The target was an Rrf2 family transcriptional regulator, or possibly one domain of it, from an unclassified Candidatus Omnitrophota bacterium.

Target sequence: MFRLYSKACEYAIRAFLCLADQRNKSNLTAREVCRRARIPESYTRKVFQALVRGKYLGAVPGNGGGYRLLRKPDKVSILEIIQAVDGKYTFERCIMGVSRCSCRRPCLLHSTWEASKKSLLKELNAAHLEDLIRAGNYFSAGKAKS

Starting design, a 78-residue minibinder: NPYLNHTIIIEIRKKEDIYLVAIILRDENGEEERLHNMDIKAENLEEVVEEATKEAFELLDIKEEDREKIKFEFIYLN

The site on the target took in the N-terminal stretch from R3 to A8, a helix bearing S42, Y43, R45 and K46, and the helices and loops from V85 to S102. All structures and changes in binding here came from prediction, with nothing measured at the bench.

## Trial 1: A22E

What A22E did to predicted binding was weaken it. A22, on the binder's second strand, had only grazed target R93. The glutamate formed a salt bridge with target R3, and binder R34 gained a hydrogen bond to that residue's backbone. However, binder N37 lost a hydrogen bond to target D86, which may have outweighed the gains.

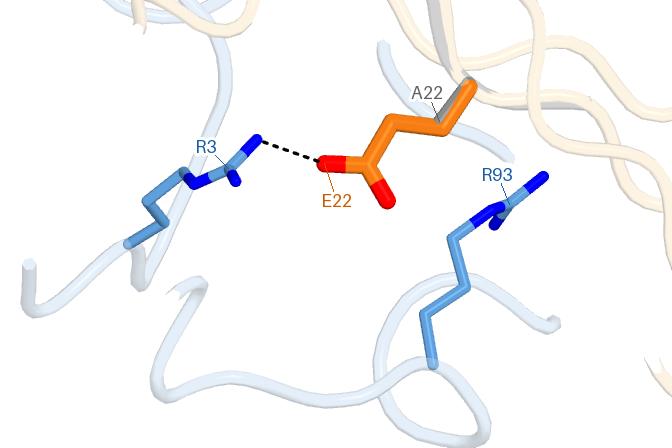
A22E near target R3 and R93, with the old side chain in gray, the new one in orange and target residues in blue. Only one of the repeated predictions is pictured each time, with dashes for its possible hydrogen bonds; a bond that most other predictions lack is treated as absent in the text.

## Trial 2: L35F

Applied to this binder, L35F was predicted to be highly detrimental to binding. L35, on the third strand, had made a backbone-to-backbone hydrogen bond with target A8. The variant had no reliable pose, so I can only infer that the bulky ring disturbed this close approach.

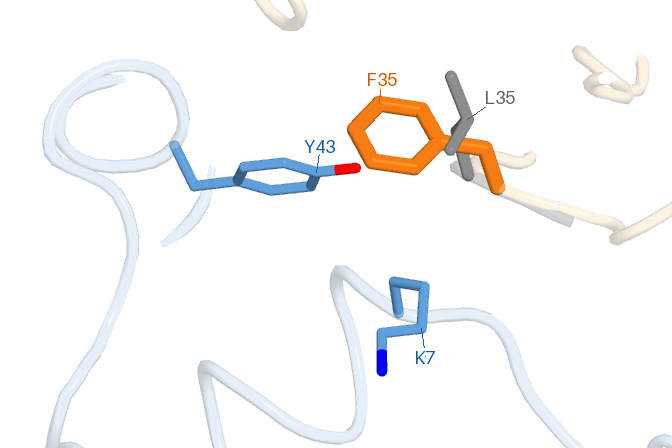
L35F laid onto the earlier pose, with target K7 and Y43.

## Trial 3: H36Q

The model suggested that H36Q hindered recognition of the target. Glutamine kept this third-strand position against target A8 and K46, but lost histidine's packing on target V85 and the hydrogen bond to its backbone. The rigid ring probably held its donor in place better than a flexible amide could.

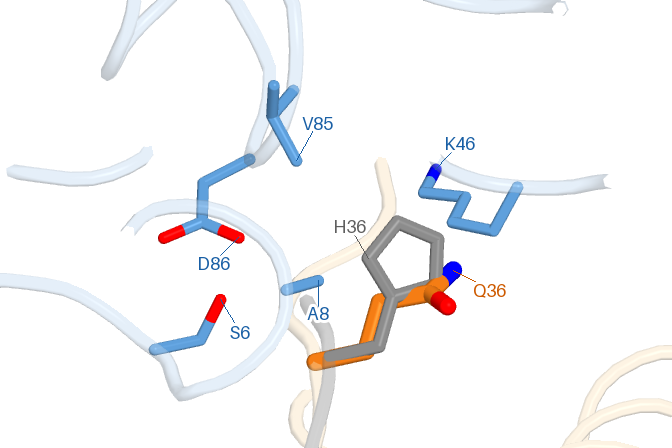
H36Q among target S6, A8, K46, V85 and D86.

## Trial 4: E33K

E33K sharply weakened predicted binding. Binder E33, also on the third strand, had rested against target K7 and formed a salt bridge with it. With lysine, the binder could not be placed with confidence, plausibly because attraction had turned into repulsion.

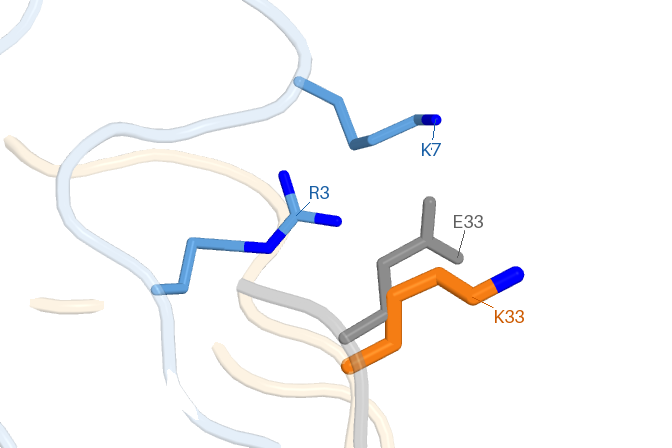
E33K beside target R3 and K7.

## Trial 5: E33R

Applied to the same design, E33R was predicted to be very harmful to binding. Arginine likewise removed the acidic partner of target K7, and no dependable pose emerged. That pointed to positive charge as the likely problem.

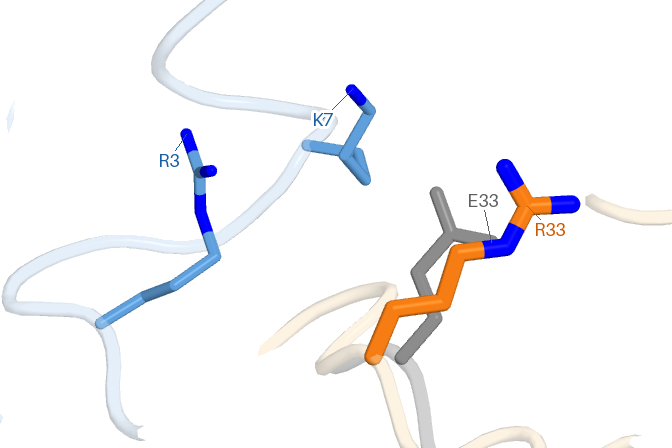
E33R beside target R3 and K7.

## Trial 6: N37W

The model suggested that N37W severely hindered recognition. N37, on the third strand, had hydrogen-bonded to target D86 and T90 while nestling against D86 and R93. The variant's placement was uncertain, but tryptophan was presumably too large for this polar niche and unable to copy the amide's bonding.

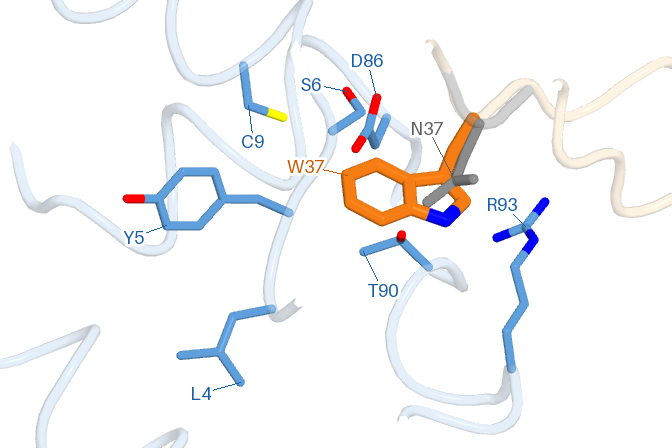
N37W laid onto the earlier pose, with target residues including D86, T90 and R93.

## Trial 7: L59F

What L59F did to modelled binding was weaken it greatly. L59, on the binder's first helix, had leaned on target Y43 and K46, with its backbone hydrogen-bonded to target S42. Phenylalanine gave no trustworthy pose, perhaps because the space could not take a ring.

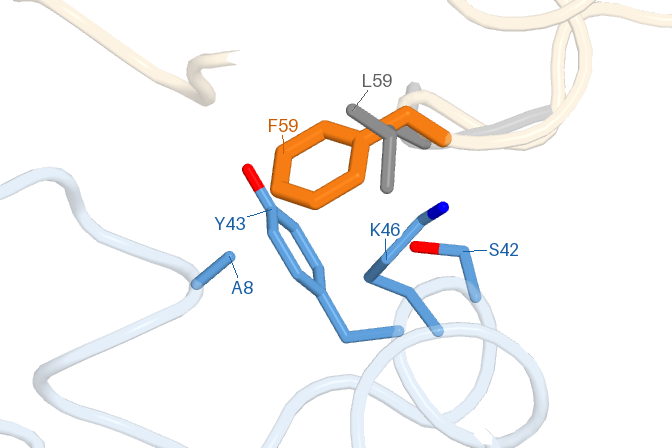
L59F laid onto the earlier pose, with target A8, S42, Y43 and K46.

## Trial 8: L20R

L20R was predicted to be strongly detrimental to binding. L20, on the second strand, had provided a hydrophobic surface for target Y89, and the arginine variant did not dock convincingly. A charge probably suited that surface poorly, especially near target R93.

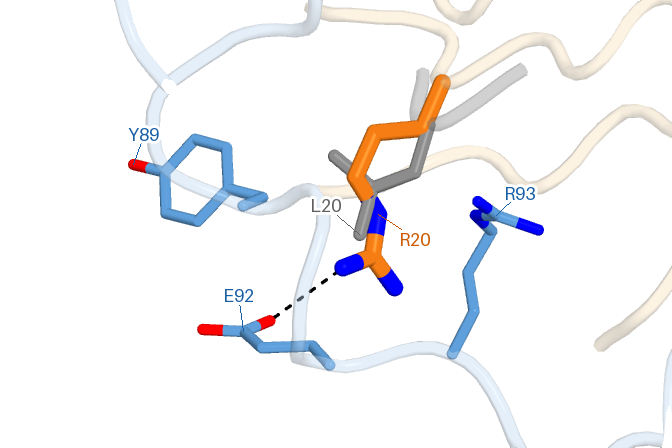
L20R near target Y89, E92 and R93.

## Trial 9: K15Y

The model suggested that K15Y enhanced recognition of the target. K15, on the first strand, had lain against target Y89 and E92, forming a salt bridge with E92. Tyrosine gave up the bridge but packed against both residues, and binder L20 gained contact with target E92 and R93. A broad aromatic face apparently did more here than an exposed charge pair. This became the best design so far, and K15Y was carried forward.

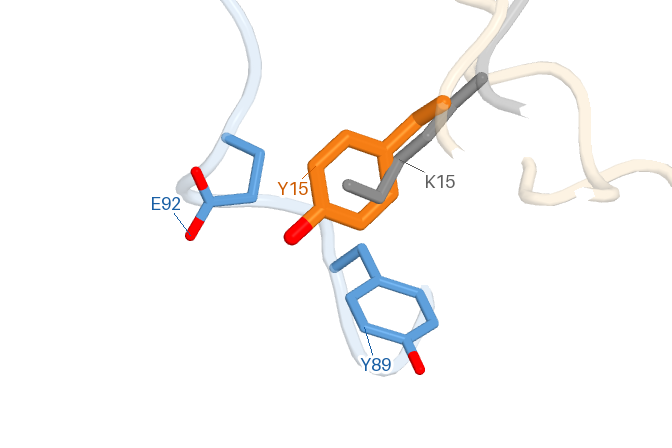
K15Y against target Y89 and E92.

## Trial 10: Y76D

Y76D left predicted binding about where it was for the K15Y design. Neither side chain at this fourth-strand position made lasting contact with the target, which likely explains the tolerance. Binder I75 and L77 picked up packing against target R100 without evident benefit, and the edit was not kept.

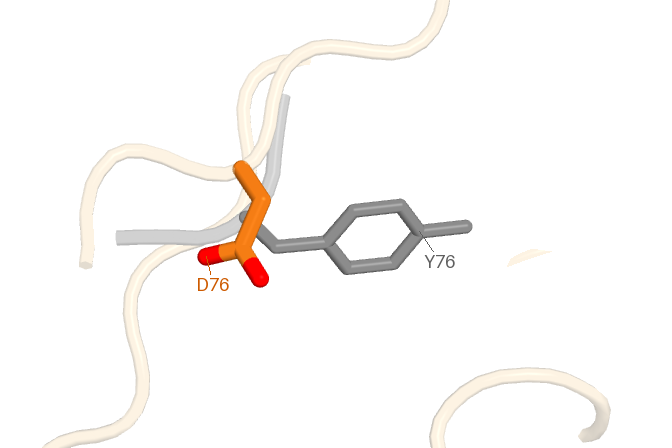
Y76D, with no target residue close enough to draw.

## Trial 11: I75A

Applied to the best design so far, I75A was predicted to be neutral for binding. Isoleucine, on the fourth strand, had touched target V98 and S99, whereas alanine reached only V98. The lost contact seemed dispensable, and the edit was not adopted.

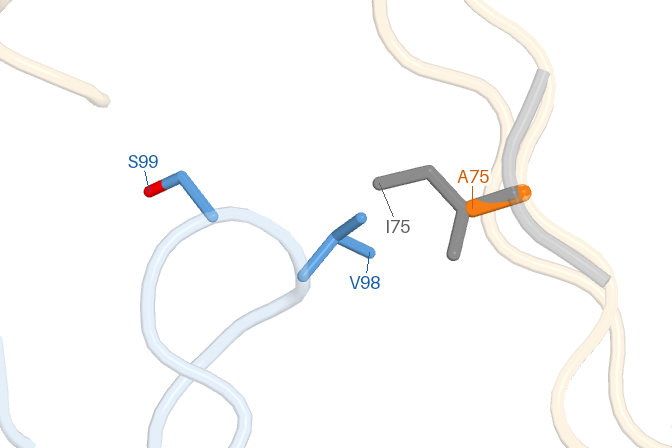
I75A beside target V98 and S99.

## Trial 12: E32D

The model suggested that E32D had little effect on recognition. E32, on the third strand, had merely brushed target M1 and V98, and the shorter aspartate brushed target R3 instead. Such glancing contacts probably contributed little, and E32 stayed.

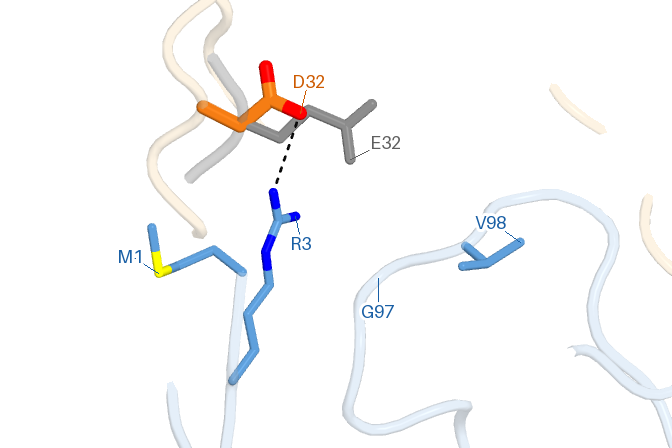
E32D near target M1, R3, G97 and V98.

## Trial 13: L59V

What L59V did to computed binding was weaken it. Valine preserved the backbone hydrogen bond to target S42 and the packing on target Y43, while binder N37 lost its hydrogen bond to target T90. The local contacts did not explain the drop. Taken with L59F, it suggested that leucine fitted better than either a larger or a smaller side chain.

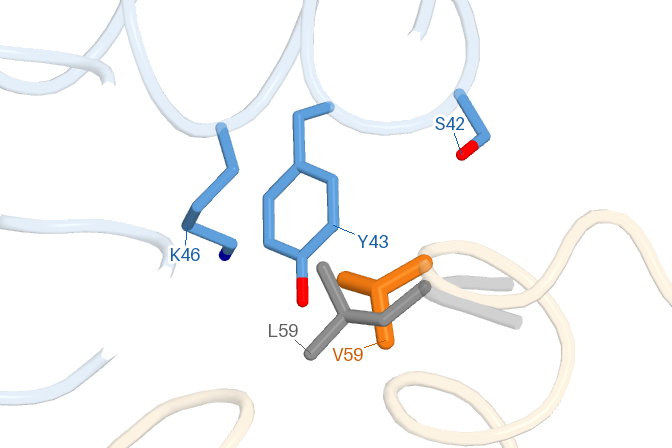
L59V beside target S42, Y43 and K46.

## Trial 14: E33R

Applied this time to the K15Y design, E33R was again predicted to be highly detrimental to binding. Now there was a pose to inspect: arginine still lay against target K7, but the salt bridge was gone. Binder R34 also lost contact with target R3, while binder I75 gained one with target R100. Packing on K7 apparently could not replace the complementary charge.

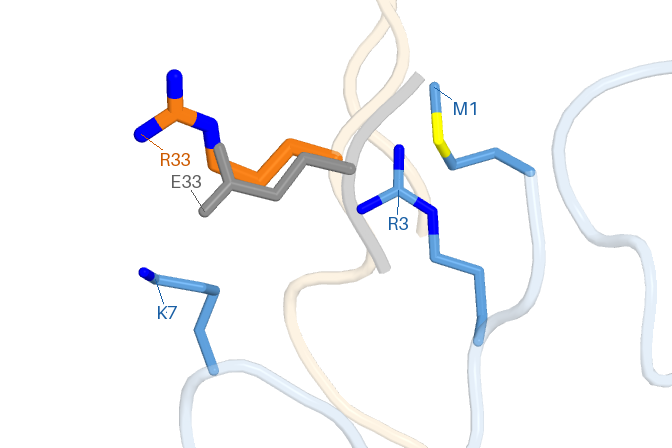
E33R in the K15Y design, with target M1, R3 and K7.

## Trial 15: M38L

The model suggested that M38L left recognition roughly unchanged. The backbone of M38, on the third strand, had hydrogen-bonded to target R93, whereas leucine only skimmed target D86. Binder R34 lost its packing on target R3, and binder N37 its bond to target T90. None of these seemed essential, but the edit was not retained.

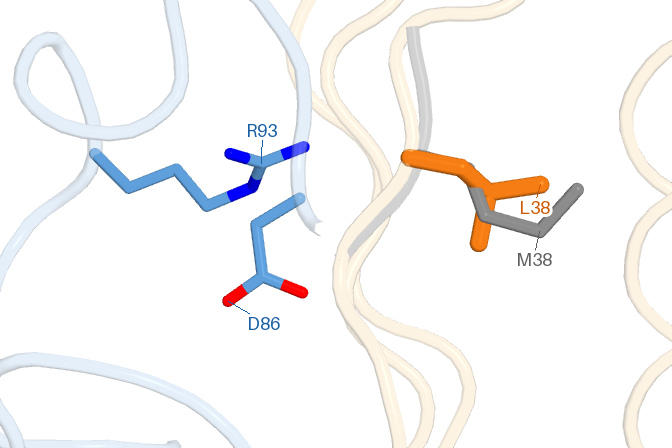
M38L near target D86 and R93.

## Trial 16: D39L

D39L cut predicted binding drastically. D39, on the third strand, had packed against target G87 and Y89, hydrogen-bonded to the backbone of K88 and Y89, and formed a salt bridge with R93. Leucine's side chain could supply none of those polar interactions, which probably explains why no credible pose was found.

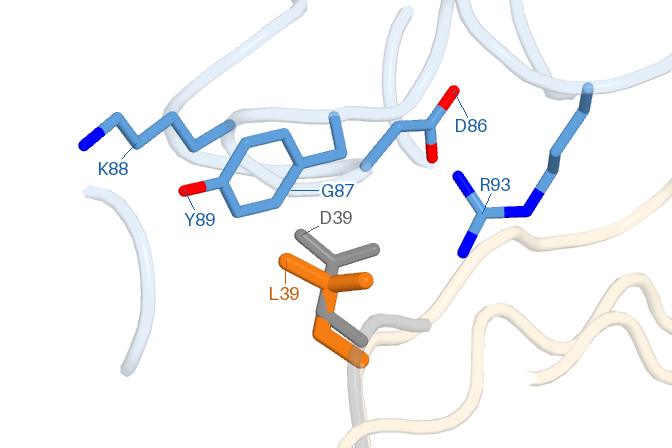
D39L laid onto the earlier pose, with target D86, G87, K88, Y89 and R93.

## Trial 17: L35V

L35V was predicted to be detrimental to binding. The backbone hydrogen bond to target A8 survived, and binder H36 even gained a hydrogen bond to target K46, so the contacts offered no clear cause. Since phenylalanine had also fared poorly, leucine's particular size and shape may have mattered.

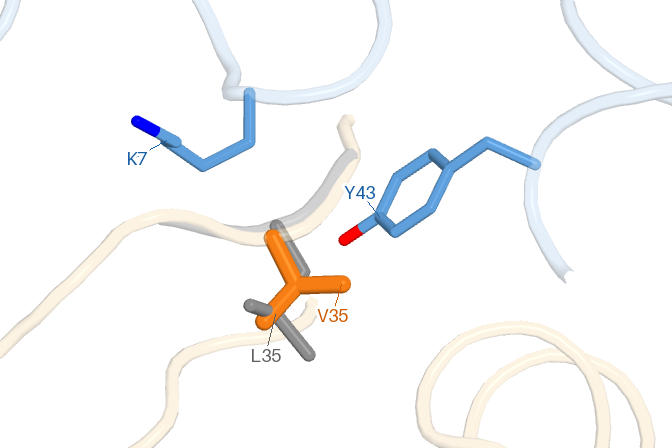
L35V near target K7 and Y43.

## Trial 18: R34N

The model suggested that R34N greatly enhanced recognition of the target. Asparagine kept this third-strand position's packing on target S6 and its backbone hydrogen bond with target K7, but no longer touched target R3. R3 instead formed a salt bridge with binder E11, while binder N37 lost its bond to target T90. Removing a long, positive side chain plausibly relieved repulsion and freed R3 to pair with E11. The edit was kept.

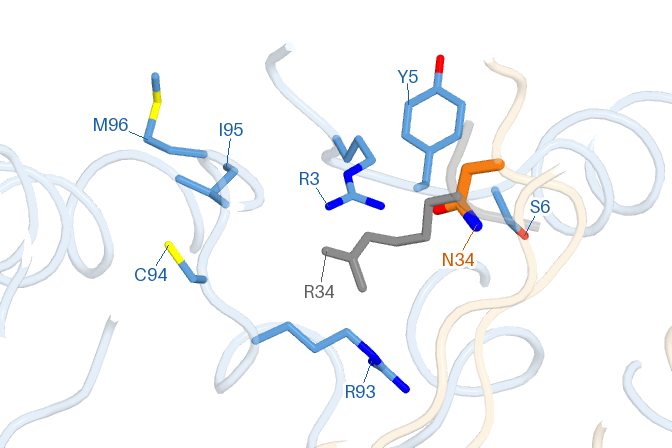
R34N among target residues including R3, Y5, S6 and R93.

## What the target wants

The best design overall combined K15Y and R34N. Its predicted binding was far better than the starting design's, and its interface was modelled with confidence.

Final sequence: NPYLNHTIIIEIRKYEDIYLVAIILRDENGEEENLHNMDIKAENLEEVVEEATKEAFELLDIKEEDREKIKFEFIYLN

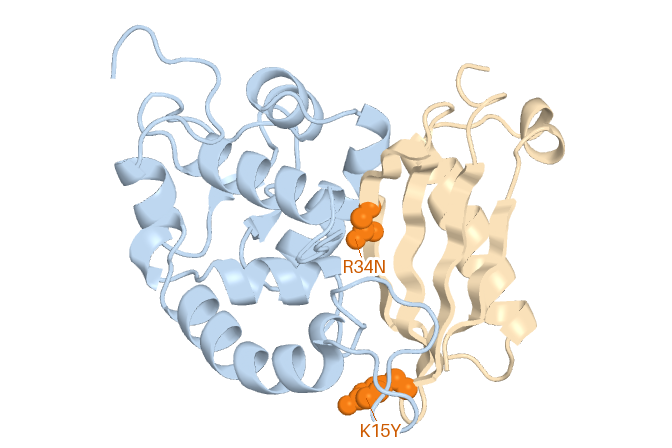
The final complex, with the target in pale blue, the binder in pale orange and the changed side chains, Y15 and N34, as orange spheres.

The predictions favored an interface carried by the binder's third strand, with positions 34 and 35 pairing with the backbone of target K7 and A8. Along that strand they favored an acid at 33 for target K7, a small neutral amide at 34, leucine at 35, histidine at 36 for target V85, asparagine at 37 for target D86, and aspartate at 39 for the target's K88–Y89 backbone and R93.

To either side, they favored tyrosine at binder position 15 and leucine at 20 against the target's Y89 to R93 stretch, and leucine at 59 against target Y43. Binder E55 and E58 kept salt bridges to the target's basic R45–K46 patch, although neither was tested. Binder positions 32, 38, 75 and 76 tolerated the one substitution tried at each.

The things to avoid, by these predictions, were positive charge at binder positions 20, 33 and 34, glutamate at 22, bulky rings at 35, 37 and 59, shortening leucine to valine at 35 or 59, and a hydrophobic side chain at 39.